The target is VP5, given as a sequence that may be only one domain of the protein: MKIYTIYDRKGEIMAPPFPAVNNALAIRQFQFLCTRPGSVEQPNTLHDCPEDFALYYIGEFDDKTMKYTENYPATLLSSALDYVSVKE
The starting design is an antibody Fv, each chain numbered sequentially from its own first residue: VH: EVQLVESGGGLVKPGGSLKLSCAASGFTISSYRMSWVRQTPEKRLEWVAMITKGKGNTYYPDSVKGRFTISRDNAKNTLYLQMSSLRSEDTAMYYCARHIYTQGFDYWGQGTLVTVSA VL: DIQMTQSPASQSASLGESVTITCLASQTILFNLAWYQQKPGKSPQLLIYAARQLADGVPSRFSGSGSGTKFSFKISSLQAEDFVSYYCQQYDSLYLTFGGGTKLEIK

Predicted starting complex, target first:
């Protein structure tokens, strides 16, 4: 399974890695996370600050052998800017 | 097959306005990020505007923010740059470019020259 | 803003030689760097993206390397058509910036 992360440019921090079957499904999940409005109780910075976040492919984990193969350099896939309208 | 053709450049006085057009063919303009990039007489390349695919959010560097407006007409498959409060430092060749987020600018037009001079 | 410092500003070389051009970023851009070729009187043309990936149709004598803040662009076995201008560009930030350019001249 392929491994992805969301990079926060402003915090210079990568989110915990997450798996997906392929790039298309990872992008679909990222789009879903970016388009959900936050609330006071559960803010969504991906929606509120979309210019700061980008999706990367970082490697592959073989769940039969437990082998991790890095994808270096990491592959830039998508920006939150493409999915969220900026408020006035 | 992908083509970008800019037009609307010319000579304009400081403080004046000008609207550039970029006719696109071979692809649907709303399916891509589109940008305007200018090249000064000193041959420096400067990005000046971007519009995102789909909903069309717009972005500008501080040097032109408030003076330049990027827009598109999806029915005409055409990108625009409205320039106002023009200054001598805005003199450049203005390129329309297709913007691939993961690669940079994969197709460029041939440019239209804007000269801001008294 | 991320500043891109490109060097040298000009370079002389002979046919068949190799040249290397360098770009330095003022902060990490990971691998989000493109290289462009610009022939006189023409618009720029994308040669390399993601620091090392050749764009479609680009000859293998062109190559790129680097990550983080330091990047190199190399032309091996120079051809006559290669004596033109080259630019790097970062696309890590929303605020896209270019290097100052390198003019390659035939010796």
């Amino acid at each position: 399974m392929k491994i992805y992360t969301i990079y926060d440019r402003k915090g210079e921090i990568m989110a915990p890695p997450f798996p997906a079957v392929n790039n298309a499904l990872a992008i679909r999940q990222f789009q879903f996370l970016c388009t959900r409005p936050g609330s006071v109780e559960q803010p969504n910075t991906l929606h509120d600050c979309p210019e700061d976040f980008a999706l990367y492919y970082i490697g592959e984990f073989d769940d039969k052998t437990m082998k991790y193969t890095e994808n270096y350099p990491a592959t830039l896939l998508s920006s939150a800017l493409d999915y969220v309208s900026v408020k006035e | 097959e992908v083509q970008l053709v800019e037009s609307g450049g010319g000579l304009v006085k400081p403080g004046g306005s000008l609207k550039l057009s970029c006719a696109a063919s071979g692809f649907t303009i709303s399916s891509y990020r589109m940008s305007w990039v200018r090249q000064t007489p000193e041959k420096r390349l400067e990005w000046v505007a971007m519009i995102t695919k789909g909903k069309g959010n717009t972005y500008y560097p501080d040097s032109v923010k408030g003076r330049f407006t990027i827009s598109r007409d999806n029915a005409k498959n055409t990108l625009y740059l409205q320039m106002s409060s023009l200054r001598s430092e805005d003199t450049a060749m203005y390129y329309c470019a297709r913007h691939i987020y993961t690669q940079g600018f994969d197709y460029w037009g041939q440019g239209t020259l804007v000269t801001v001079s008294a | 803003d991320i500043q891109m410092t490109q060097s040298p500003a000009s370079q002389s070389a002979s046919l068949g030689e190799s040249v290397t051009i360098t770009c330095l970023a003022s902060q990490t851009i990971l691998f989000n760097l493109a290289w462009y070729q610009q022939k006189p009187g023409k618009s720029p043309q994308l040669l390399i993206y993601a620091a090392r990936q050749l764009a479609d149709g680009v000859p293998s004598r062109f190559s790129g390397s680097g990550s983080g803040t330091k990047f190199s662009f190399k032309i091996s076995s120079l051809q006559a058509e290669d004596f033109v201008s080259y630019y790097c560009q970062q696309y890590d930030s929303l605020y896209l910036t270019f290097g100052g350019g390198t003019k390659l001249e035939i010796k």

Everything said here about structure and binding is computed; none of it has been measured.

The first variant carries light-chain Asn32→Trp. Asn32 sits in CDR-L1, where its side chain hydrogen-bonds to VP5 Tyr56. The variant ranks far lower than the parent, which is kept. The model gives no trustworthy placement for Trp32, so its contacts cannot be read. A likely reason is size: the bulky indole has to fit where a small polar side chain sat.

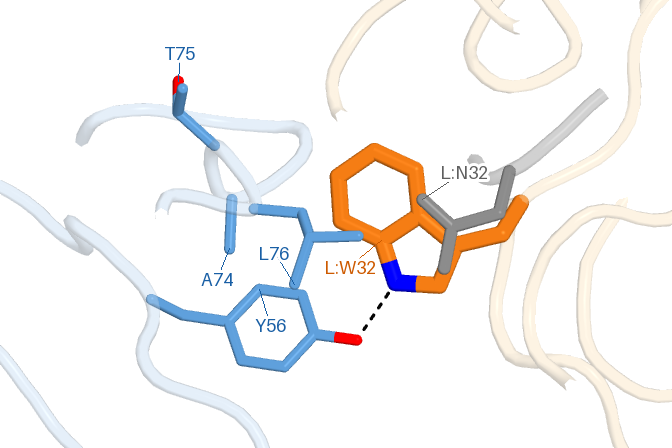
Light-chain Asn32→Trp, with the old side chain in gray, the new one in orange and VP5 residues Tyr56, Ala74, Thr75 and Leu76 in blue. Throughout, dashed lines are the polar contacts of just the one model drawn; a bond that most other predictions lack is treated as absent in the text.

The next substitution is heavy-chain Tyr101→Thr, in CDR-H3. In the parent, Tyr101 packs against VP5 Leu76, Ser78 and Ser79. The variant ranks level with the parent, which stays in place. Thr101 only grazes Leu76, but contacts shift elsewhere: heavy-chain Thr52 now packs on Asp82, the side chain of heavy-chain Asn57 bonds to the backbone of Leu81, and light-chain Phe31 reaches Tyr56 as Leu30 leaves it. These gains may offset the lost tyrosine packing.

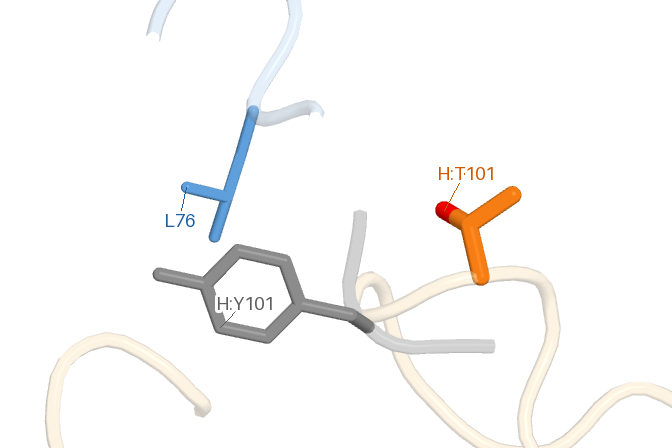
Heavy-chain Tyr101→Thr near VP5 Leu76, with the old binder laid onto the new pose.

Heavy-chain Lys55→Leu follows, in CDR-H2. Lys55 makes only slight contact with VP5 Tyr83. With leucine there, the variant ranks lower, and the parent is retained. No reliable pose emerges for Leu55. The loss of a positive charge close to acidic Asp82 may contribute, but the parent's faint contact does little to explain the result.

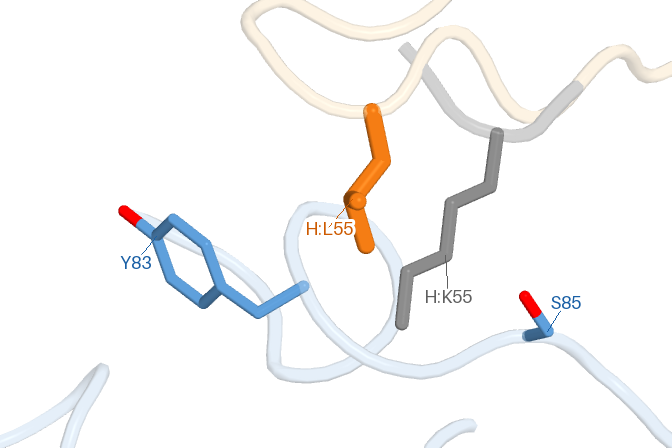
Heavy-chain Lys55→Leu, shown with VP5 residues Tyr83 and Ser85.

Three substitutions then arrive together: heavy-chain Asn57→Ser and Tyr101→Ser, and light-chain Phe31→Leu. In the parent, the Asn57 side chain hydrogen-bonds to the backbone of VP5 Val84 and packs on Ser85; Tyr101 covers Leu76, Ser78 and Ser79; Phe31 rests on Tyr72 and Pro73. The variant is less likely to bind, by the model, and the parent stands. None of the three new side chains is placed with confidence. All are smaller than those they replace, so lost contact area is a plausible cause, but the result cannot be assigned to any one of them.

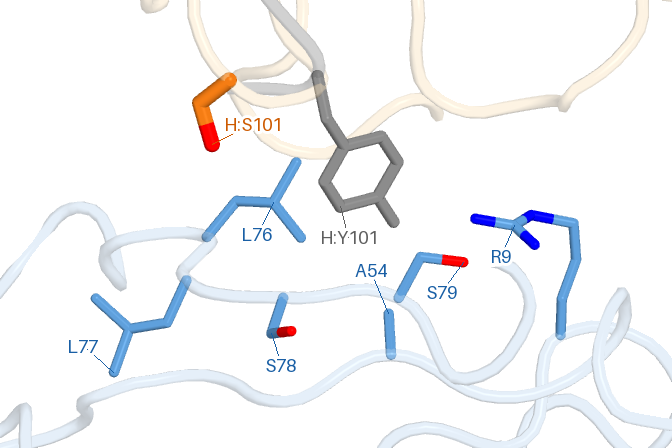
Heavy-chain Tyr101→Ser, with the variant laid onto the earlier design's pose, near VP5 residues Arg9, Ala54, Leu76, Leu77, Ser78 and Ser79.

Light-chain Ser93→Ala changes a CDR-L3 residue that lies at the edge of VP5 Arg9 and touches it only lightly. This variant ranks higher and becomes the parent, so Ala93 is carried forward. Its contact with Arg9 is as slight as the serine's was, and the listed contacts do not explain the gain.

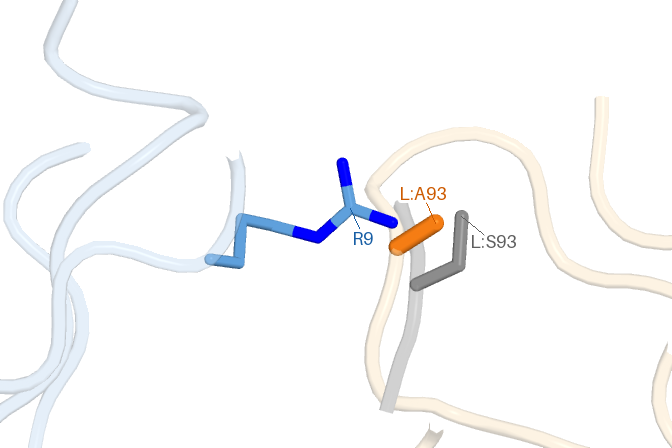
Light-chain Ser93→Ala beside VP5 Arg9.

In CDR-L1, light-chain Thr28→Tyr replaces a small side chain that packs on VP5 Glu12. The variant falls far below the parent, which is unchanged. The model offers no dependable position for Tyr28. The much larger aromatic ring may simply not fit in the space threonine occupied.

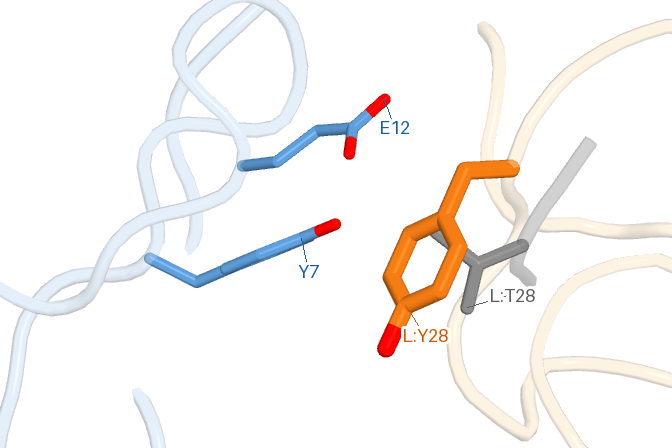
Light-chain Thr28→Tyr, with VP5 residues Tyr7 and Glu12.

Heavy-chain Lys53→Pro is a CDR-H2 substitution at a residue whose side chain lies along VP5 Asp82. By the model, the variant is more likely to bind, and Pro53 joins Ala93 in the new parent. Proline itself hardly meets Asp82. Its neighbor Thr52 does more: its side chain hydrogen-bonds to the backbone of Asp82 and packs there, while the Asn57 side chain bonds to the backbone of Leu81. In exchange, Tyr59 leaves Val86 and Tyr101 leaves Leu76 and Ser78. Proline restricts the backbone, which may help hold the loop in a shape that favors its neighbors' contacts.

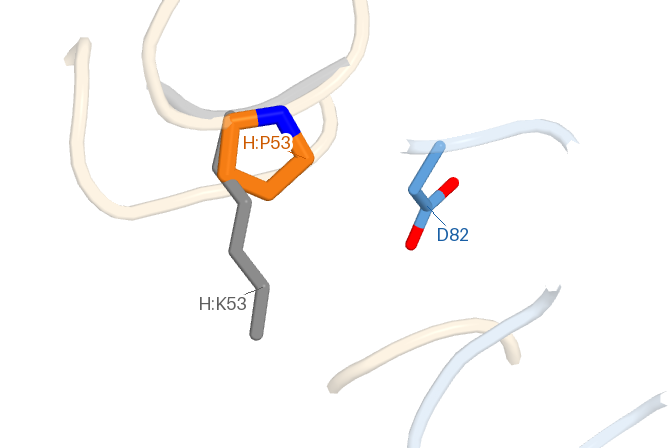
Heavy-chain Lys53→Pro near VP5 Asp82, with the old binder laid onto the new pose.

Light-chain Phe31→His returns to CDR-L1. In the current parent, Phe31 packs against VP5 Tyr56, Tyr72, Pro73 and Ala74. The histidine variant ranks far lower, and the parent is kept. His31 has no confidently modelled contacts. Histidine is also aromatic, but it is smaller and more polar, which probably suits this largely hydrophobic contact less well.

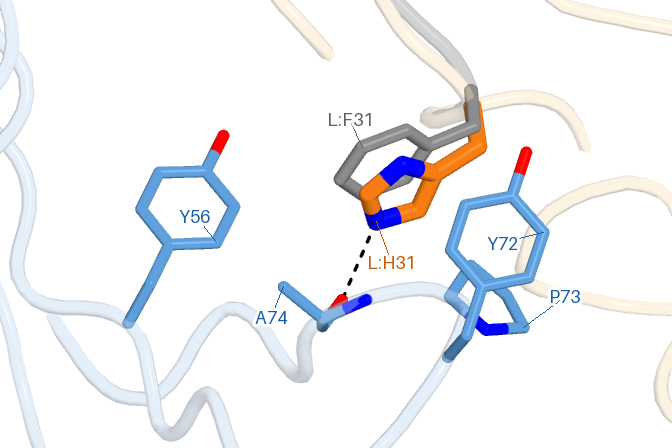
Light-chain Phe31→His, with VP5 residues Tyr56, Tyr72, Pro73 and Ala74.

Another triple variant combines heavy-chain Tyr101→Ser and Thr102→Asn with light-chain Arg52→Val. In the parent, Tyr101 hydrogen-bonds to VP5 Asn23 and packs on Ile27, Thr75 and Leu77. Thr102 pairs backbone to backbone with Leu76, packs on it, and uses its side chain to bond to the backbones of Leu77 and Ser78. In CDR-L2, Arg52 packs on Tyr72 and Pro73. The variant is a near tie with the parent, which remains. Ser101 bonds through its side chain to the Leu76 backbone, Asn102 keeps the packing on Leu76 and the bond to the Leu77 backbone, and Val52 keeps Pro73. Heavy-chain Tyr59 gains a bond to the Val84 backbone and packing on Val86, and light-chain Thr28 packs on Glu12, while Thr52 gives up its bond to the Asp82 backbone. The gains and losses may roughly cancel.

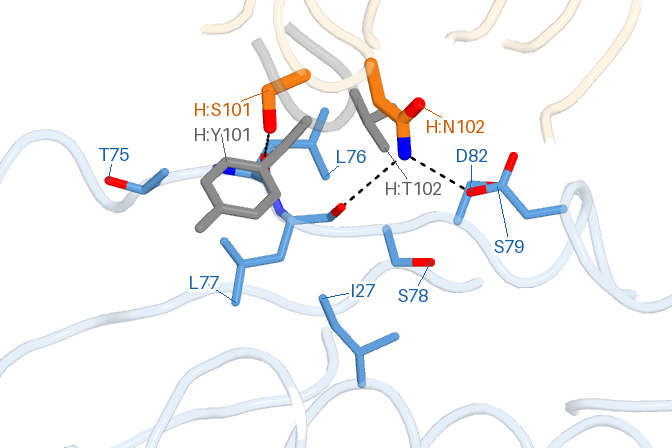
Heavy-chain Tyr101→Ser and Thr102→Asn, with VP5 residues Ile27, Thr75, Leu76, Leu77, Ser78, Ser79 and Asp82.

The next variant joins heavy-chain Arg33→Lys with light-chain Asp92→Trp and Leu94→Arg. Arg33, in CDR-H1, forms a salt bridge with VP5 Asp82; in CDR-L3, Asp92 forms one with Arg9, and Leu94 packs on Leu81. The variant ranks higher, so all three substitutions enter the parent. Lys33 preserves the salt bridge to Asp82. Trp92 packs on Tyr7 and Arg9, and its backbone hydrogen-bonds to Arg9. Arg94 stays against Leu81 and adds a salt bridge to Glu51. That extra charge pairing is an attractive explanation, but the three changes are not separated here.

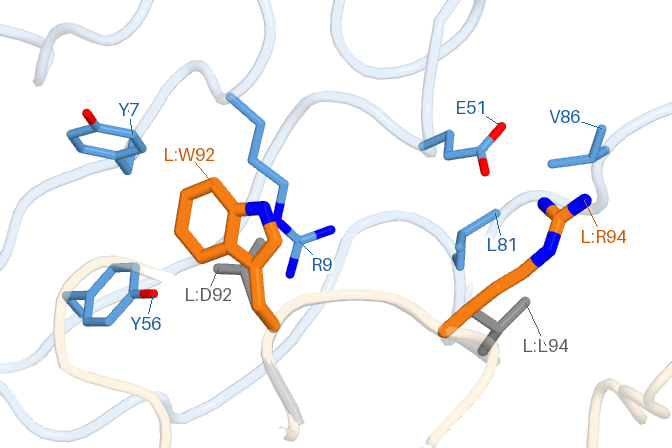
Light-chain Asp92→Trp and Leu94→Arg, with VP5 residues Tyr7, Arg9, Glu51, Tyr56, Leu81 and Val86.

Heavy-chain Tyr101→Arg is tried on this new parent, where Tyr101 hydrogen-bonds to VP5 Asn23 and packs on Asn23, Ile27 and Leu77. The variant ranks far lower, and the parent holds. Arg101 only skims Leu76 and Leu77. Thr102 loses its backbone pairing with Leu76 and its side-chain bond to the Leu77 backbone, and Gln103 no longer packs on Thr75; a new bond from light-chain Arg52 to the Tyr72 backbone does not make up for this. A charged chain is probably a poor substitute for an aromatic ring beside Ile27 and Leu77.

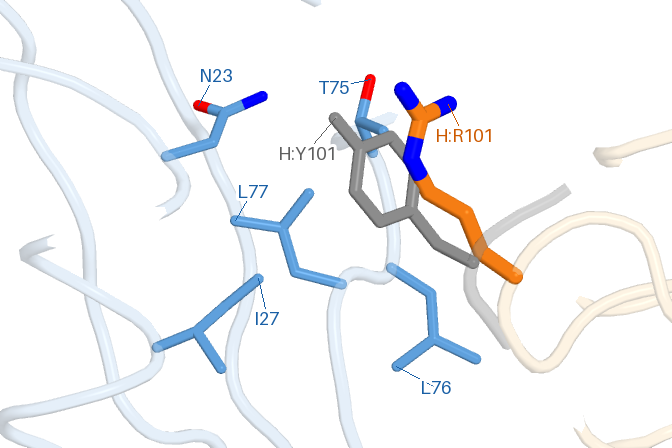
Heavy-chain Tyr101→Arg, with VP5 residues Asn23, Ile27, Thr75, Leu76 and Leu77.

Light-chain Trp92→Asp tests one of the recent changes in reverse. Trp92 packs on VP5 Tyr7 and Arg9, with a backbone bond to Arg9. The variant is as likely to bind as the parent, by the model, and Trp92 stays. Asp92 restores a salt bridge with Arg9, while light-chain Phe31 loses its packing on Tyr72. Opposite charge may be worth about as much here as aromatic packing.

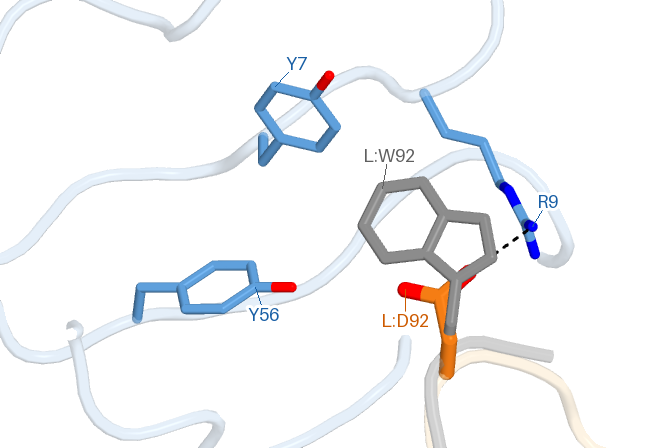
Light-chain Trp92→Asp, with VP5 residues Tyr7, Arg9 and Tyr56.

Light-chain Phe31→Asn replaces the ring that packs on VP5 Tyr56, Tyr72, Pro73 and Ala74. The variant drops far below the parent, which is retained. Asn31 cannot be placed reliably. A short polar side chain probably cannot replace the phenylalanine's broad hydrophobic contact.

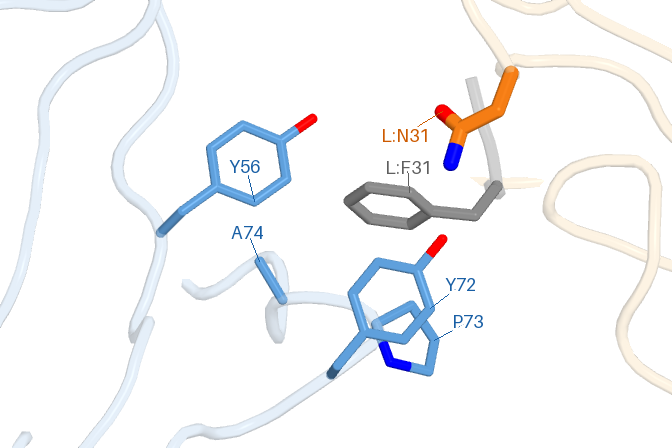
Light-chain Phe31→Asn, with VP5 residues Tyr56, Tyr72, Pro73 and Ala74.

Three substitutions are combined next: heavy-chain Lys33→Arg, and light-chain Gln53→Lys and Trp92→Asp. Lys33 holds the salt bridge to VP5 Asp82, Gln53 in CDR-L2 packs on Pro73, and Trp92 covers Tyr7 and Arg9. The variant matches the parent in rank and is not adopted. Arg33 keeps the salt bridge. Lys53 still packs on Pro73 and adds side-chain bonds to Asn71 and to the Pro73 backbone. Asp92 has both a backbone bond and a salt bridge to Arg9. Thr102 gains a bond to the Ser78 backbone, whereas Thr52 loses its bond to the Asp82 backbone and Phe31 its packing on Tyr72. Like-for-like charge at position 33 may help explain the small net effect.

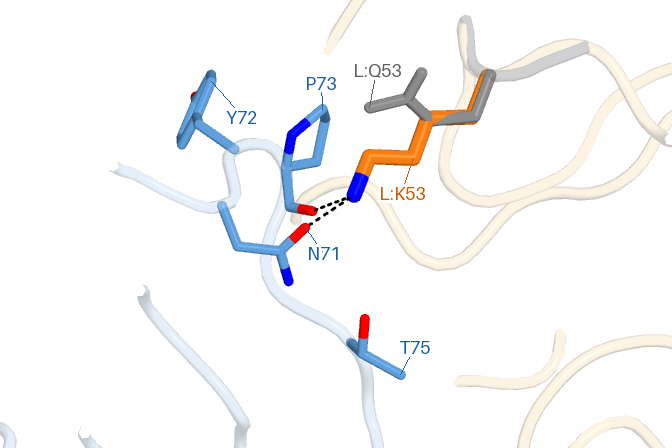
Light-chain Gln53→Lys, with VP5 residues Asn71, Tyr72, Pro73 and Thr75.

Heavy-chain Tyr101→Asp puts a negative charge where tyrosine bonds to VP5 Asn23 and packs on Asn23, Ile27 and Leu77. The variant ranks far lower, leaving the parent unchanged. Asp101 scarcely meets Leu76. The Thr102 side chain now bonds to the Leu76 backbone, but its backbone pairing there and its bond to the Leu77 backbone are gone, as is Thr52's bond to the Asp82 backbone. Light-chain Arg94 picks up packing on Val86. A small charged group probably cannot replace the ring's hydrophobic contacts.

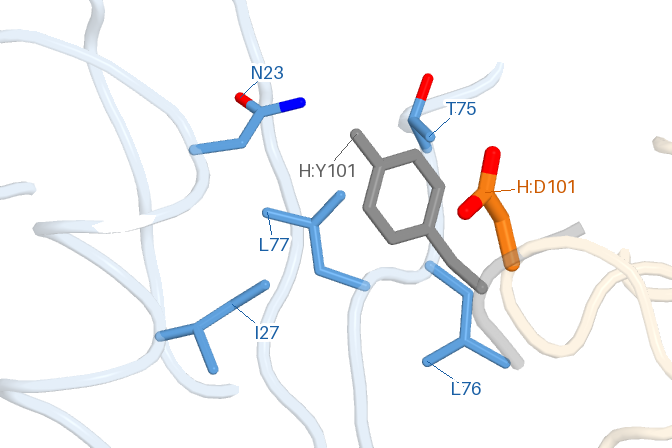
Heavy-chain Tyr101→Asp, with VP5 residues Asn23, Ile27, Thr75, Leu76 and Leu77.

A further variant unites three heavy-chain substitutions: Lys33→Arg, Tyr101→Ser and Thr102→Asn. Lys33 pairs with VP5 Asp82; Tyr101 contacts Asn23, Ile27 and Leu77; Thr102 pairs with the Leu76 backbone, packs on that residue and bonds to the Leu77 backbone. The variant ranks far lower, and the parent is kept. Arg33 retains its salt bridge, but Ser101 barely reaches Leu76. Asn102 still packs on Leu76 and bonds to Asp82, without the threonine's backbone bonds. Gln103 loses its packing on Thr75 and its bond to the Leu76 backbone, and Thr52 its bond to the Asp82 backbone. Light-chain Arg52 gains a bond to the Tyr72 backbone, and Arg94 packs on Val86. The weakened CDR-H3 contacts are the likelier cause, though the substitutions are not tested separately.

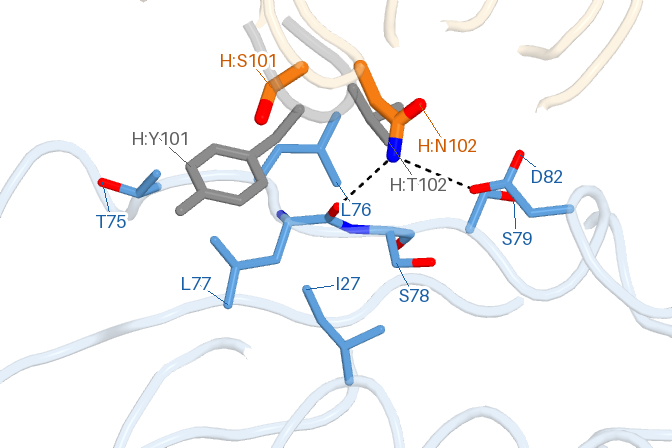
Heavy-chain Tyr101→Ser and Thr102→Asn, with VP5 residues Ile27, Thr75, Leu76, Leu77, Ser78, Ser79 and Asp82.

The best design overall is therefore the parent that carries heavy-chain Arg33→Lys and Lys53→Pro with light-chain Asp92→Trp, Ser93→Ala and Leu94→Arg. It ranks far higher than the starting design, with moderate confidence in its modelled interface: VH: EVQLVESGGGLVKPGGSLKLSCAASGFTISSYKMSWVRQTPEKRLEWVAMITPGKGNTYYPDSVKGRFTISRDNAKNTLYLQMSSLRSEDTAMYYCARHIYTQGFDYWGQGTLVTVSA VL: DIQMTQSPASQSASLGESVTITCLASQTILFNLAWYQQKPGKSPQLLIYAARQLADGVPSRFSGSGSGTKFSFKISSLQAEDFVSYYCQQYWARYLTFGGGTKLEIK

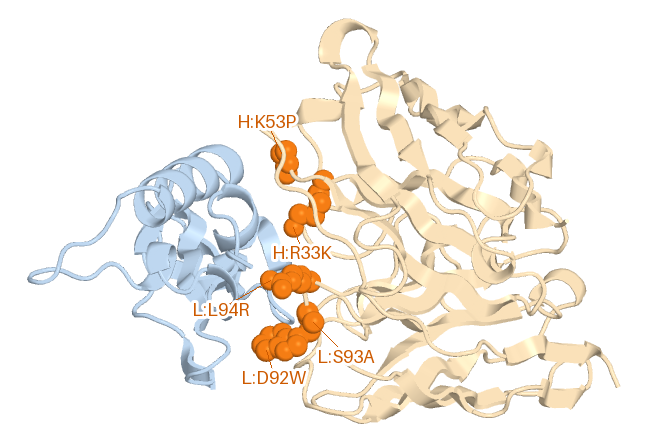
The whole final complex, with VP5 in pale blue, the binder in pale orange and the side chains that differ from the start as orange spheres.

For VP5, the predictions favor a large hydrophobic aromatic at light-chain position 31, against Tyr56, Tyr72, Pro73 and Ala74; histidine and asparagine each cost a great deal there. Nearby, they favor keeping Asn32, which bonds to Tyr56, and a small residue at position 28, and they warn against large aromatics at both. In CDR-H3, Tyr101 is the safest choice beside Asn23, Ile27 and Leu77. Arginine and aspartate fare far worse, while threonine, and serine in one combination, made no difference in earlier parents, so the need for tyrosine seems to depend on the surrounding design. Thr102 and Gln103 support it along Leu76 and its neighbors.

Asp82 calls for a positive charge at heavy-chain position 33, where lysine and arginine both keep the salt bridge. Proline at 53 is favored, with Thr52 taking up the contact with Asp82, and leucine at 55 is best avoided. At light-chain position 92, tryptophan and aspartate both suit Arg9. Arg94 offers a sensible charge partner for Glu51, though its benefit was never isolated, and the gain from Ala93 remains unexplained.